# Nanobody designs against a bacterial polymerase beta nucleotidyltransferase domain-containing protein

The target is a polymerase beta nucleotidyltransferase domain-containing protein from bacteria.

Target sequence: MDKNIGIAITKYLDLIKEKYSNIESAYLFGSYAKGKTTDDSDIDLALIFTILDDSRRFDVQVQLMLLASKIDSRIEPHPISREDFNSGNPFVVEIKKTGIEIAA

Starting nanobody sequence: QVQLQESGGGLVQAGGSLRLSCAASGRTSSINPIGWFRQAPGTEREFVAAITWSDGSTYYADSVKGRFTISIDKAKNTVYLQMNSLKPEDTAVYYCAAFIYYSRVHTKTYWGQGTQVTVSS

Predicted structure:
Amino acid sequence: MDKNIGIAITKYLDLIKEKYSNIESAYLFGSYAKGKTTDDSDIDLALIFTILDDSRRFDVQVQLMLLASKIDSRIEPHPISREDFNSGNPFVVEIKKTGIEIAA
Amino acid sequence: QVQLQESGGGLVQAGGSLRLSCAASGRTSSINPIGWFRQAPGTEREFVAAITWSDGSTYYADSVKGRFTISIDKAKNTVYLQMNSLKPEDTAVYYCAAFIYYSRVHTKTYWGQGTQVTVSS
């Protein structure tokens, strides 16, 4: 993992945990996890919430992007409930297969 | 797969008004939410306002509440930001951002190229 993005990710996780106490894990995925980056590549982060109601999903998305803009605008947060992360959804399967879990 | 084109920026005196537009094209059926961020030179990009495509719920940064109004025209795939009572502190490049919601686990953000708003004192 690129040391510069590792610093940005750590700062971001520290910041979002001040607002959300129920984030249990995070995964780096996409181009940075696969080593196929350009200068314009997003830093894709899956953020696993113990509970994430559908009624709150878009509000959480907006707040997570707001916080990302304070750290590194390349960060693209993907809030996912624990329930959905344990599903057989092909997108989640790919994250578990190719992603890098970030120690919190 | 989604392109966003902002317009409506310009130079305005403090106390004035501007209306920004963001036209979305391409695969727009999954946009939810859509909104505006802004960035002044030497600062971090900050959230301004957002609206959900599905039910019209609005979100505003505290710094713009009561002065800015976000709205949407679904038929034109266009979001508007009406900016009233403008202050020099509102000077920034304003970016449209669309969140494409493919599923509960798969989203992607698309950004416009930005439109400059300059508020002179």
């Amino acid at each position: 993992m690129d040391k510069n993005i590792g610093i940005a990710i750590t700062k971001y996780l520290d910041l979002i945990k001040e607002k959300y106490s129920n984030i249990e894990s995070a995964y780096l995925f996409g181009s940075y996890a696969k080593g196929k980056t350009t200068d314009d590549s997003d830093i894709d982060l899956a953020l696993i919430f113990t509970i994430l109601d559908d009624s709150r999903r878009f509000d959480v998305q907006v707040q997570l992007m707001l916080l990302a803009s304070k750290i590194d605008s390349r960060i693209e947060p993907h809030p996912i409930s624990r329930e959905d992360f344990n599903s057989g959804n092909p997108f989640v399967v790919e994250i578990k297969k190719t992603g890098i879990e970030i120690a919190a | 797969q989604v392109q966003l084109q902002e317009s409506g920026g310009g130079l305005v005196q403090a106390g004035g008004s501007l209306r920004l537009s963001c036209a979305a094209s391409g695969r727009t059926s999954s946009i939810n939410p859509i909104g505006w961020f802004r960035q002044a030179p030497g600062t971090e990009r900050e959230f301004v306002a957002a609206i959900t495509w599905s039910d019209g719920s609005t979100y505003y940064a505290d710094s713009v509440k009561g002065r800015f109004t976000i709205s949407i025209d679904k038929a034109k795939n266009t979001v508007y930001l009406q900016m009233n009572s403008l202050k020099p502190e509102d000077t920034a490049v304003y970016y449209c951002a669309a969140f494409i919601y493919y599923s509960r686990v798969h989203t992607k953000t698309y950004w416009g190229q930005g439109t400059q708003v300059t508020v002179s004192s």

All binding outcomes here are computed from predicted structures, and neither outcomes nor structures are measured.

## N32L + Y101R + T107G

In the starting binder, CDR1 Asn32 rests on target Phe58. In CDR3, Tyr101 lies against target Arg57 and Phe58, while Thr107 only grazes target Gln61 and His78. The three swaps are predicted to be harmful, so the start remains the incumbent. The model cannot place this design reliably, leaving the cause open.

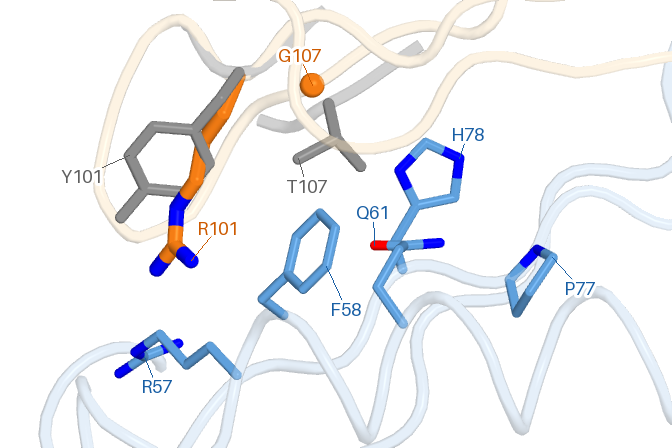
Y101R and T107G near target Arg57, Phe58, Gln61 and His78, with old side chains gray, new ones orange and target residues blue. Throughout, dashed lines are the polar contacts of just the one model drawn; only those that persist from model to model count as bonds in the text.

## P33D + Y59R + H106I

Binder Pro33 in CDR1 touches target Phe58 and Val62, Tyr59 in CDR2 touches target Asp59, and His106 in CDR3 touches target Phe91. This design is predicted to strengthen binding and becomes the incumbent.

The binder shifts: its Asp33 and Arg59 both meet target Phe58, while Ile106 contacts target Gln61 and makes a backbone hydrogen bond to target His78. Framework Phe37 moves from target Met65 to Val62 and Leu66, and framework Glu44 gains a salt bridge to target Lys70. The new seating may explain the gain, though no swap is isolated.

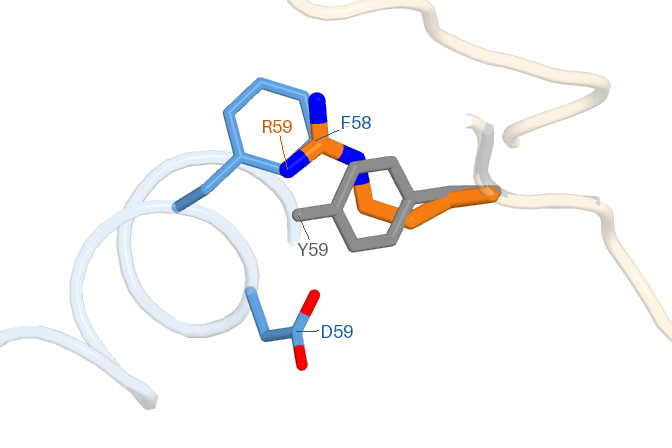
Y59R beside target Phe58 and Asp59, with the old binder laid onto the new pose.

## Y101H + R104Y + T107I

Binder Tyr101 now only brushes target Phe58, and Thr107 lies on target Phe91. Between them in CDR3, Arg104 forms salt bridges with target Asp54 and Asp84. The result is a predicted loss.

His101 has no stable contact, and Tyr104 retains just a backbone hydrogen bond to target Arg57. Losing the charge pairing plausibly outweighs the new contacts of Ile107 with target Arg57, Gln61 and His78.

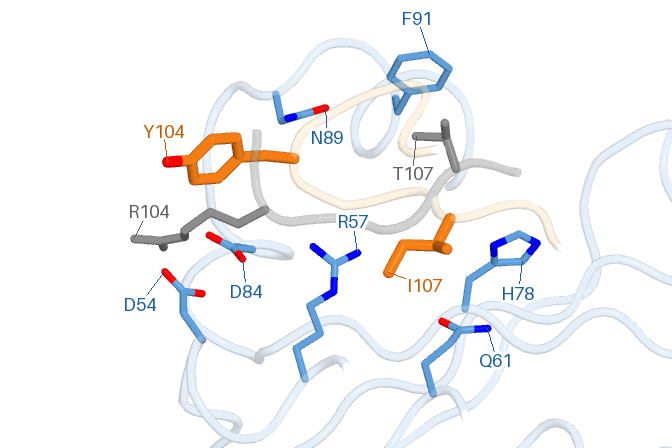
R104Y and T107I among target Asp54, Arg57, Gln61, His78 and Asp84.

## F99L

Phe99, early in CDR3, spans target Phe58, Gln61 and Met65. Leucine here is expected to hurt. It reaches only target Phe58, and binder Glu44 trades its salt bridge with target Lys70 for one with Lys19. The broad aromatic ring probably covers this helical surface better.

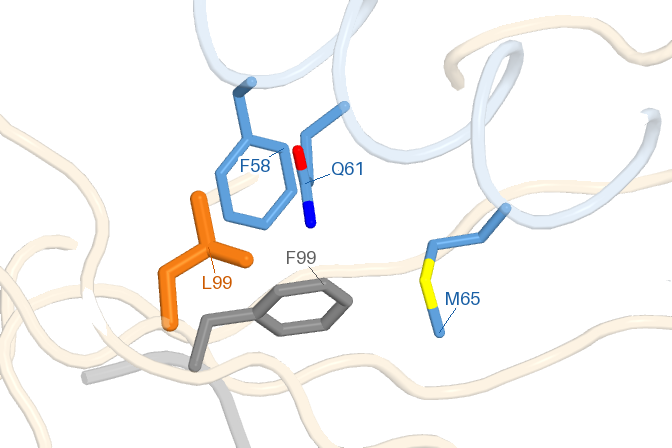
F99L against target Phe58, Gln61 and Met65.

## N32D

Binder Asn32 has no persistent target contact in the incumbent. The swap to aspartate is predicted to be helpful and is carried forward. Asp32 also lacks a steady partner, so direct contacts do not explain the gain. Elsewhere, binder Tyr102 leaves target Asn89 and Pro90 for Phe91, and binder Val105 picks up target Val92.

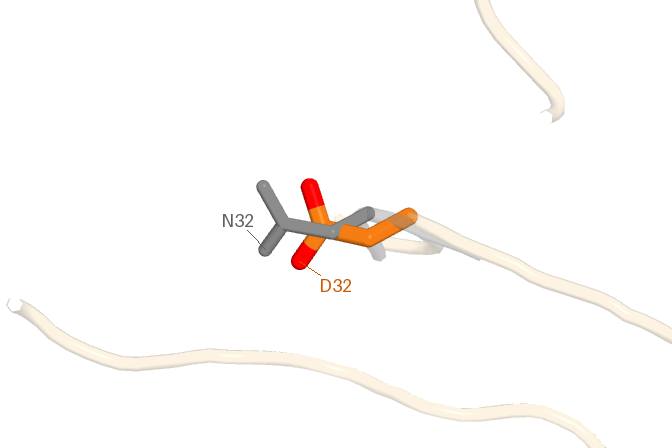
N32D, with no target residue near enough to draw.

## Y102I + T109R

In CDR3, Tyr102 sits on target Phe91 and Thr109 on target Met65. Swapping both gives a large predicted gain and a new incumbent.

Ile102 stays on target Phe91. Arg109 keeps target Met65 and adds a salt bridge to Glu76, packing against Pro77, and hydrogen bonds to Gln61 and the Pro77 backbone. Arginine's long stem and charged tip suit this mix of nonpolar and polar partners, although the pair of swaps must share the credit.

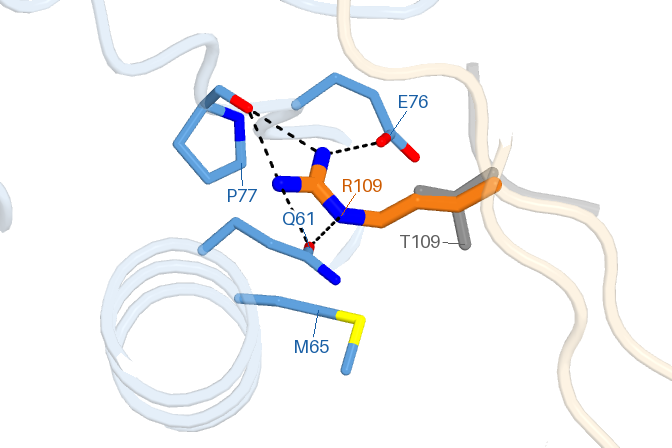
T109R with target Gln61, Met65, Glu76 and Pro77.

## S103R

Ser103 in CDR3 touches target Phe91 and makes a backbone hydrogen bond to target Asn89. Arginine is predicted to be harmless but no improvement, so serine stays. Both contacts survive, perhaps because they depend little on the side chain.

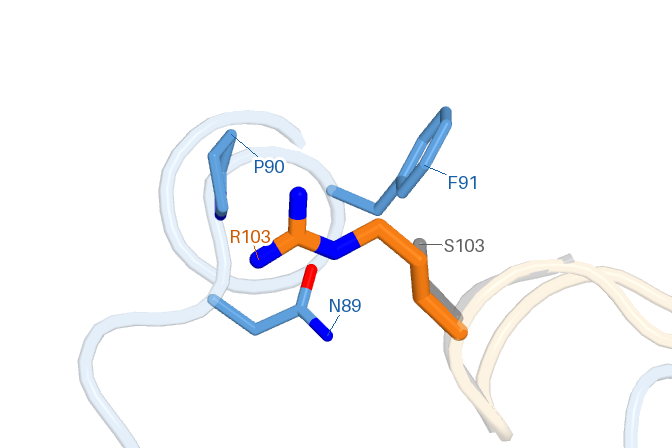
S103R near target Asn89, Pro90 and Phe91.

## R59K + V105A + R109Q

Binder Arg59 lies on target Phe58 and now pairs with target Asp59. Val105 in CDR3 nestles among target Ile80, Phe91 and Val92, and Arg109 holds its network around target Glu76. With these swaps the design is far less likely to bind, by the model.

Lys59 preserves its salt bridge, but Ala105 keeps only target Ile80 and Gln109 only target Met65. Reduced hydrophobic packing and lost polar bonds are both likely contributors.

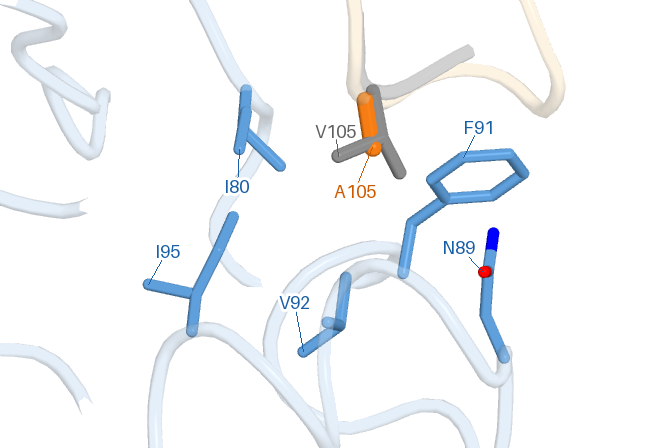
V105A amid target Ile80, Phe91, Val92 and Ile95.

## D33P

Binder Asp33, which touches target Phe58, reverts to proline. This alone is predicted to weaken binding greatly. Pro33 meets target Val62 instead, the binder shifts, and framework Phe37 loses target Val62, Met65 and Leu66. Position 33 appears to influence how the whole nanobody sits, possibly because proline constrains the CDR1 backbone.

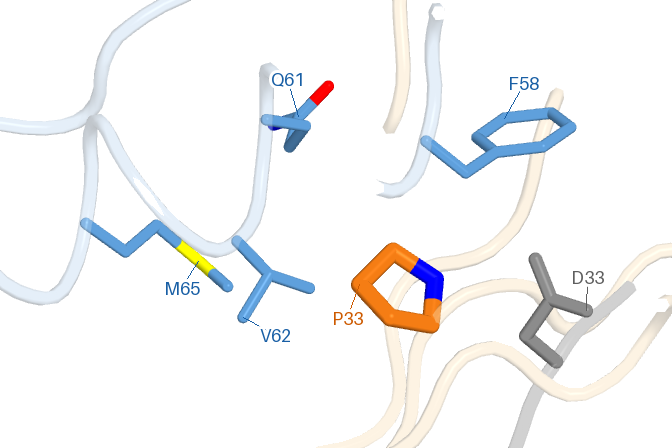
D33P beside target Phe58, Gln61, Val62 and Met65.

## R59Y + R109T

Binder Arg59 and Arg109, salt-bridged to target Asp59 and Glu76 respectively, return to their starting identities. A large predicted loss follows. No dependable pose emerges, but neither neutral replacement can form a salt bridge, which may be the reason.

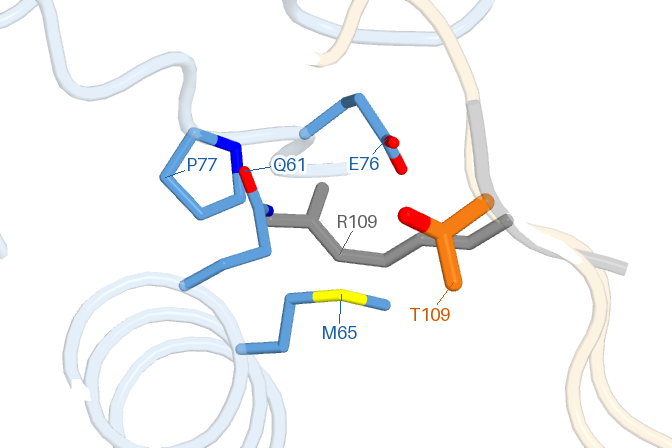
R109T with target Gln61, Met65, Glu76 and Pro77.

## D33P + Y101R + S103I

Binder Asp33 contacts target Phe58, and Ser103 contacts target Asn89 and Phe91. Binder Tyr101 now lies along target Arg57 and Gln61, hydrogen bonding to the latter. The combination is expected to hurt badly, and its placement is too uncertain to read contacts. D33P may suffice, given its effect alone, and Arg101 could also repel target Arg57.

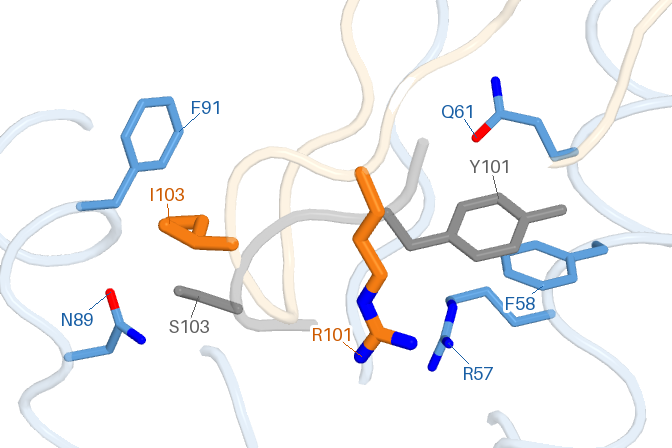
Y101R and S103I near target Arg57, Gln61, Asn89 and Phe91.

## R104H + V105W

Binder Arg104 pairs with target Asp54 and Asp84, while its neighbor Val105 contacts target Ile80, Phe91 and Val92. These swaps are predicted to be very harmful. The model settles on no trustworthy arrangement. Histidine is mostly uncharged and tryptophan may be too bulky, so either could be responsible.

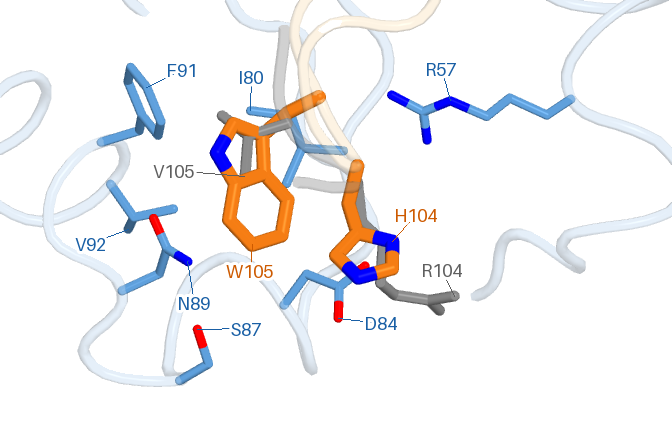
R104H and V105W by target Arg57, Ile80, Asp84, Phe91 and Val92.

## V105N + T107Y + R109Y

Binder Val105 occupies the hydrophobic patch at target Ile80, and Arg109 pairs with target Glu76. Binder Thr107 touches target Gln61 and has a backbone hydrogen bond to target His78. Predicted binding falls sharply.

Polar Asn105 leaves the patch for target Asp54 and Arg57. Tyr109 still lies on target Met65, Glu76 and Pro77, but without arginine's polar bonds. The added packing of Tyr107 against target Arg57 and Phe58 apparently cannot compensate.

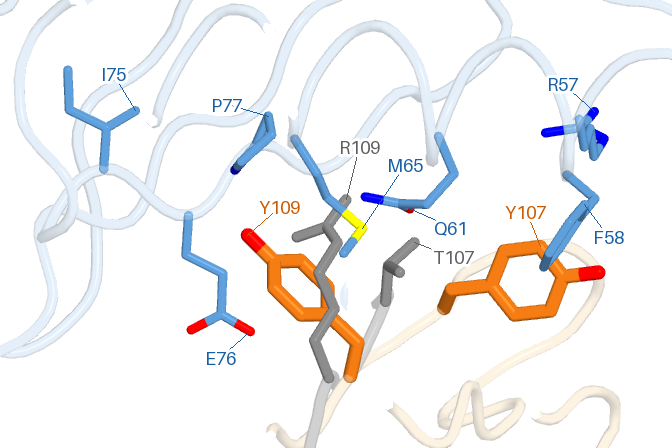
T107Y and R109Y among target Arg57, Phe58, Gln61, Met65 and Glu76.

## F99L + V105I

Binder Phe99 covers target Phe58, Gln61 and Met65, and Val105 meets target Ile80, Phe91 and Val92. The predicted loss is large, with no reliable pose to inspect. F99L was already unfavorable in an earlier incumbent. Isoleucine may add crowding, but its separate effect is unknown.

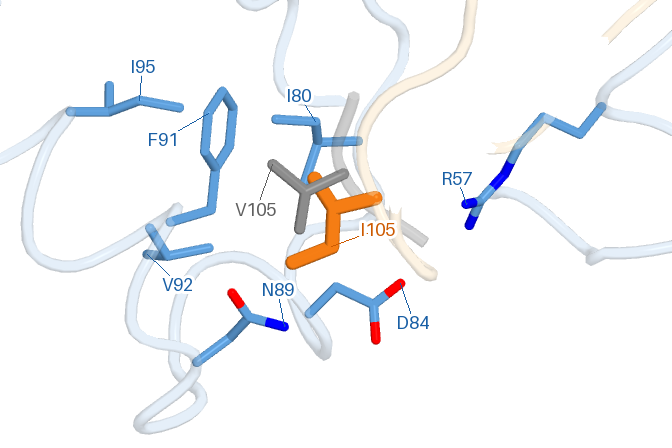
V105I next to target Ile80, Phe91, Val92 and Ile95.

## R59Y + S103L

Binder Arg59 engages target Phe58 and Asp59, while Ser103 engages target Asn89 and Phe91. By the model, this design is much less likely to bind.

Leu103 keeps serine's contacts and adds target Pro90. Tyr59 stays on target Phe58 without the salt bridge, and binder Arg109 loses its hydrogen bonds to target Gln61 and Pro77. These polar losses seem the likeliest explanation.

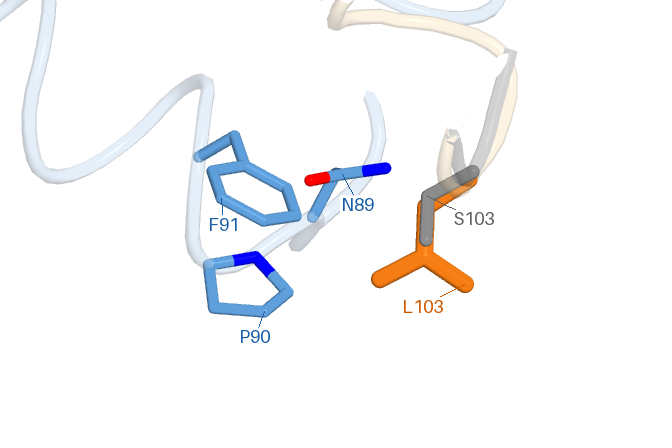
S103L near target Asn89, Pro90 and Phe91.

## I106T

Binder Ile106 now lies against two target aromatic residues, Phe29 and Phe91. Threonine is predicted to weaken binding severely. It keeps target Phe91 and gains a hydrogen bond to target His78, but loses Phe29. This single swap suggests that nonpolar reach matters more here than an extra hydrogen bond.

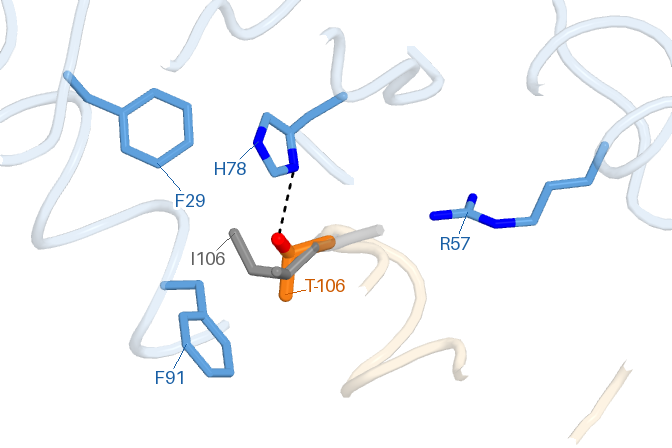
I106T with target Phe29, Arg57, His78 and Phe91.

## I106V + T107M + R109T

Binder Ile106 touches target Phe29 and Phe91, Thr107 bonds to target His78, and Arg109 pairs with target Glu76. Together the swaps are expected to hurt greatly. Val106 no longer reaches target Phe29, Met107 lacks the backbone hydrogen bond, and Thr109 retains only target Met65. The damage is probably spread along this stretch of CDR3.

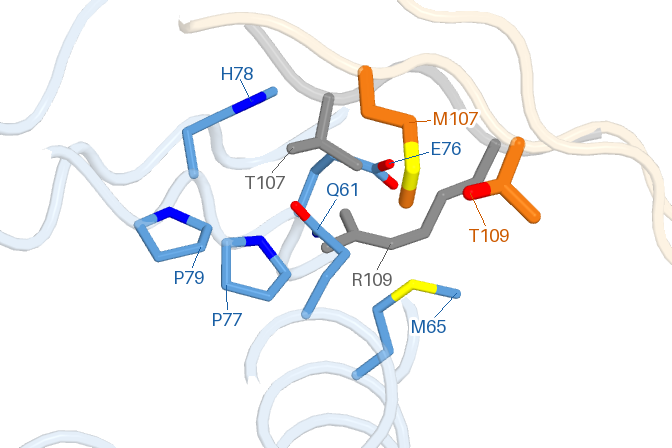
T107M and R109T beside target Gln61, Met65, Glu76 and His78.

## R59Q + F99V + S103A

Binder Arg59 pairs with target Asp59, Phe99 spans target Phe58, Gln61 and Met65, and Ser103 meets target Asn89 and Phe91. The outcome is a large predicted loss. Ala103 preserves serine's contacts, whereas Gln59 loses the salt bridge and Val99 reaches only target Gln61, making those two the likelier causes.

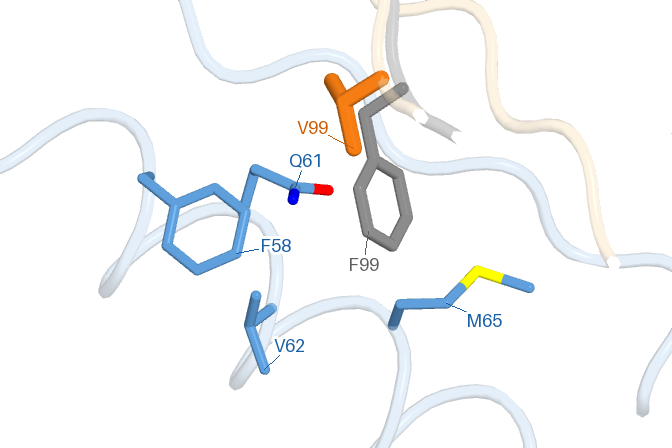
F99V against target Phe58, Gln61, Val62 and Met65.

## N32D + P33D + Y59R + Y102I + H106I + T109R

The best design overall is the incumbent established by Y102I + T109R, which carries these six swaps. It is predicted to bind far better than the start, with a confidently modelled interface.

Final sequence: QVQLQESGGGLVQAGGSLRLSCAASGRTSSIDDIGWFRQAPGTEREFVAAITWSDGSTRYADSVKGRFTISIDKAKNTVYLQMNSLKPEDTAVYYCAAFIYISRVITKRYWGQGTQVTVSS

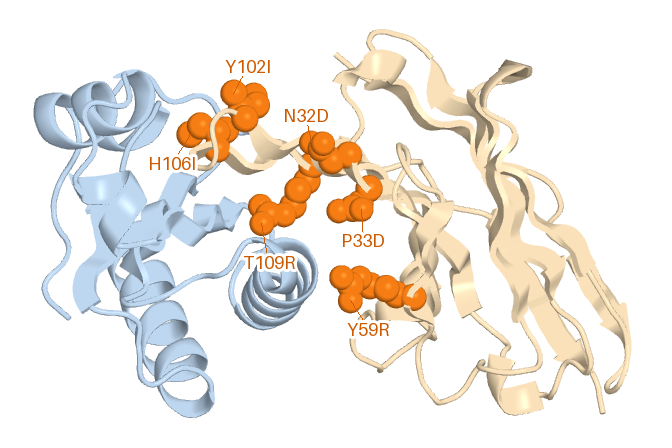
The final complex, with the target pale blue, the binder pale orange and side chains that differ from the start as orange spheres.

The predictions favor a binder that covers the target's helical face, from Phe58 to Leu66, with aromatic rings: framework Phe37, Phe47 and Trp111, and CDR3 Phe99. They also favor aliphatic side chains around target Phe91, with binder Val105 reaching target Ile80 and Val92, and binder Ile106 reaching target Phe29.

Around this packing, the preferred design sets positive charges against the target's acids: Arg59 against target Asp59, Arg104 against target Asp54 and Asp84, and Arg109 against target Glu76. Support for these arginines and for Val105 comes from combined swaps. Single swaps favor aspartate at binder positions 32 and 33, apparently for indirect reasons, and position 103 tolerates arginine.

The predictions argue most directly against binder Pro33, a smaller side chain at 99 and a smaller, polar one at 106. They also disfavor designs that neutralize the salt-bridging arginines or change the size or polarity of binder Val105.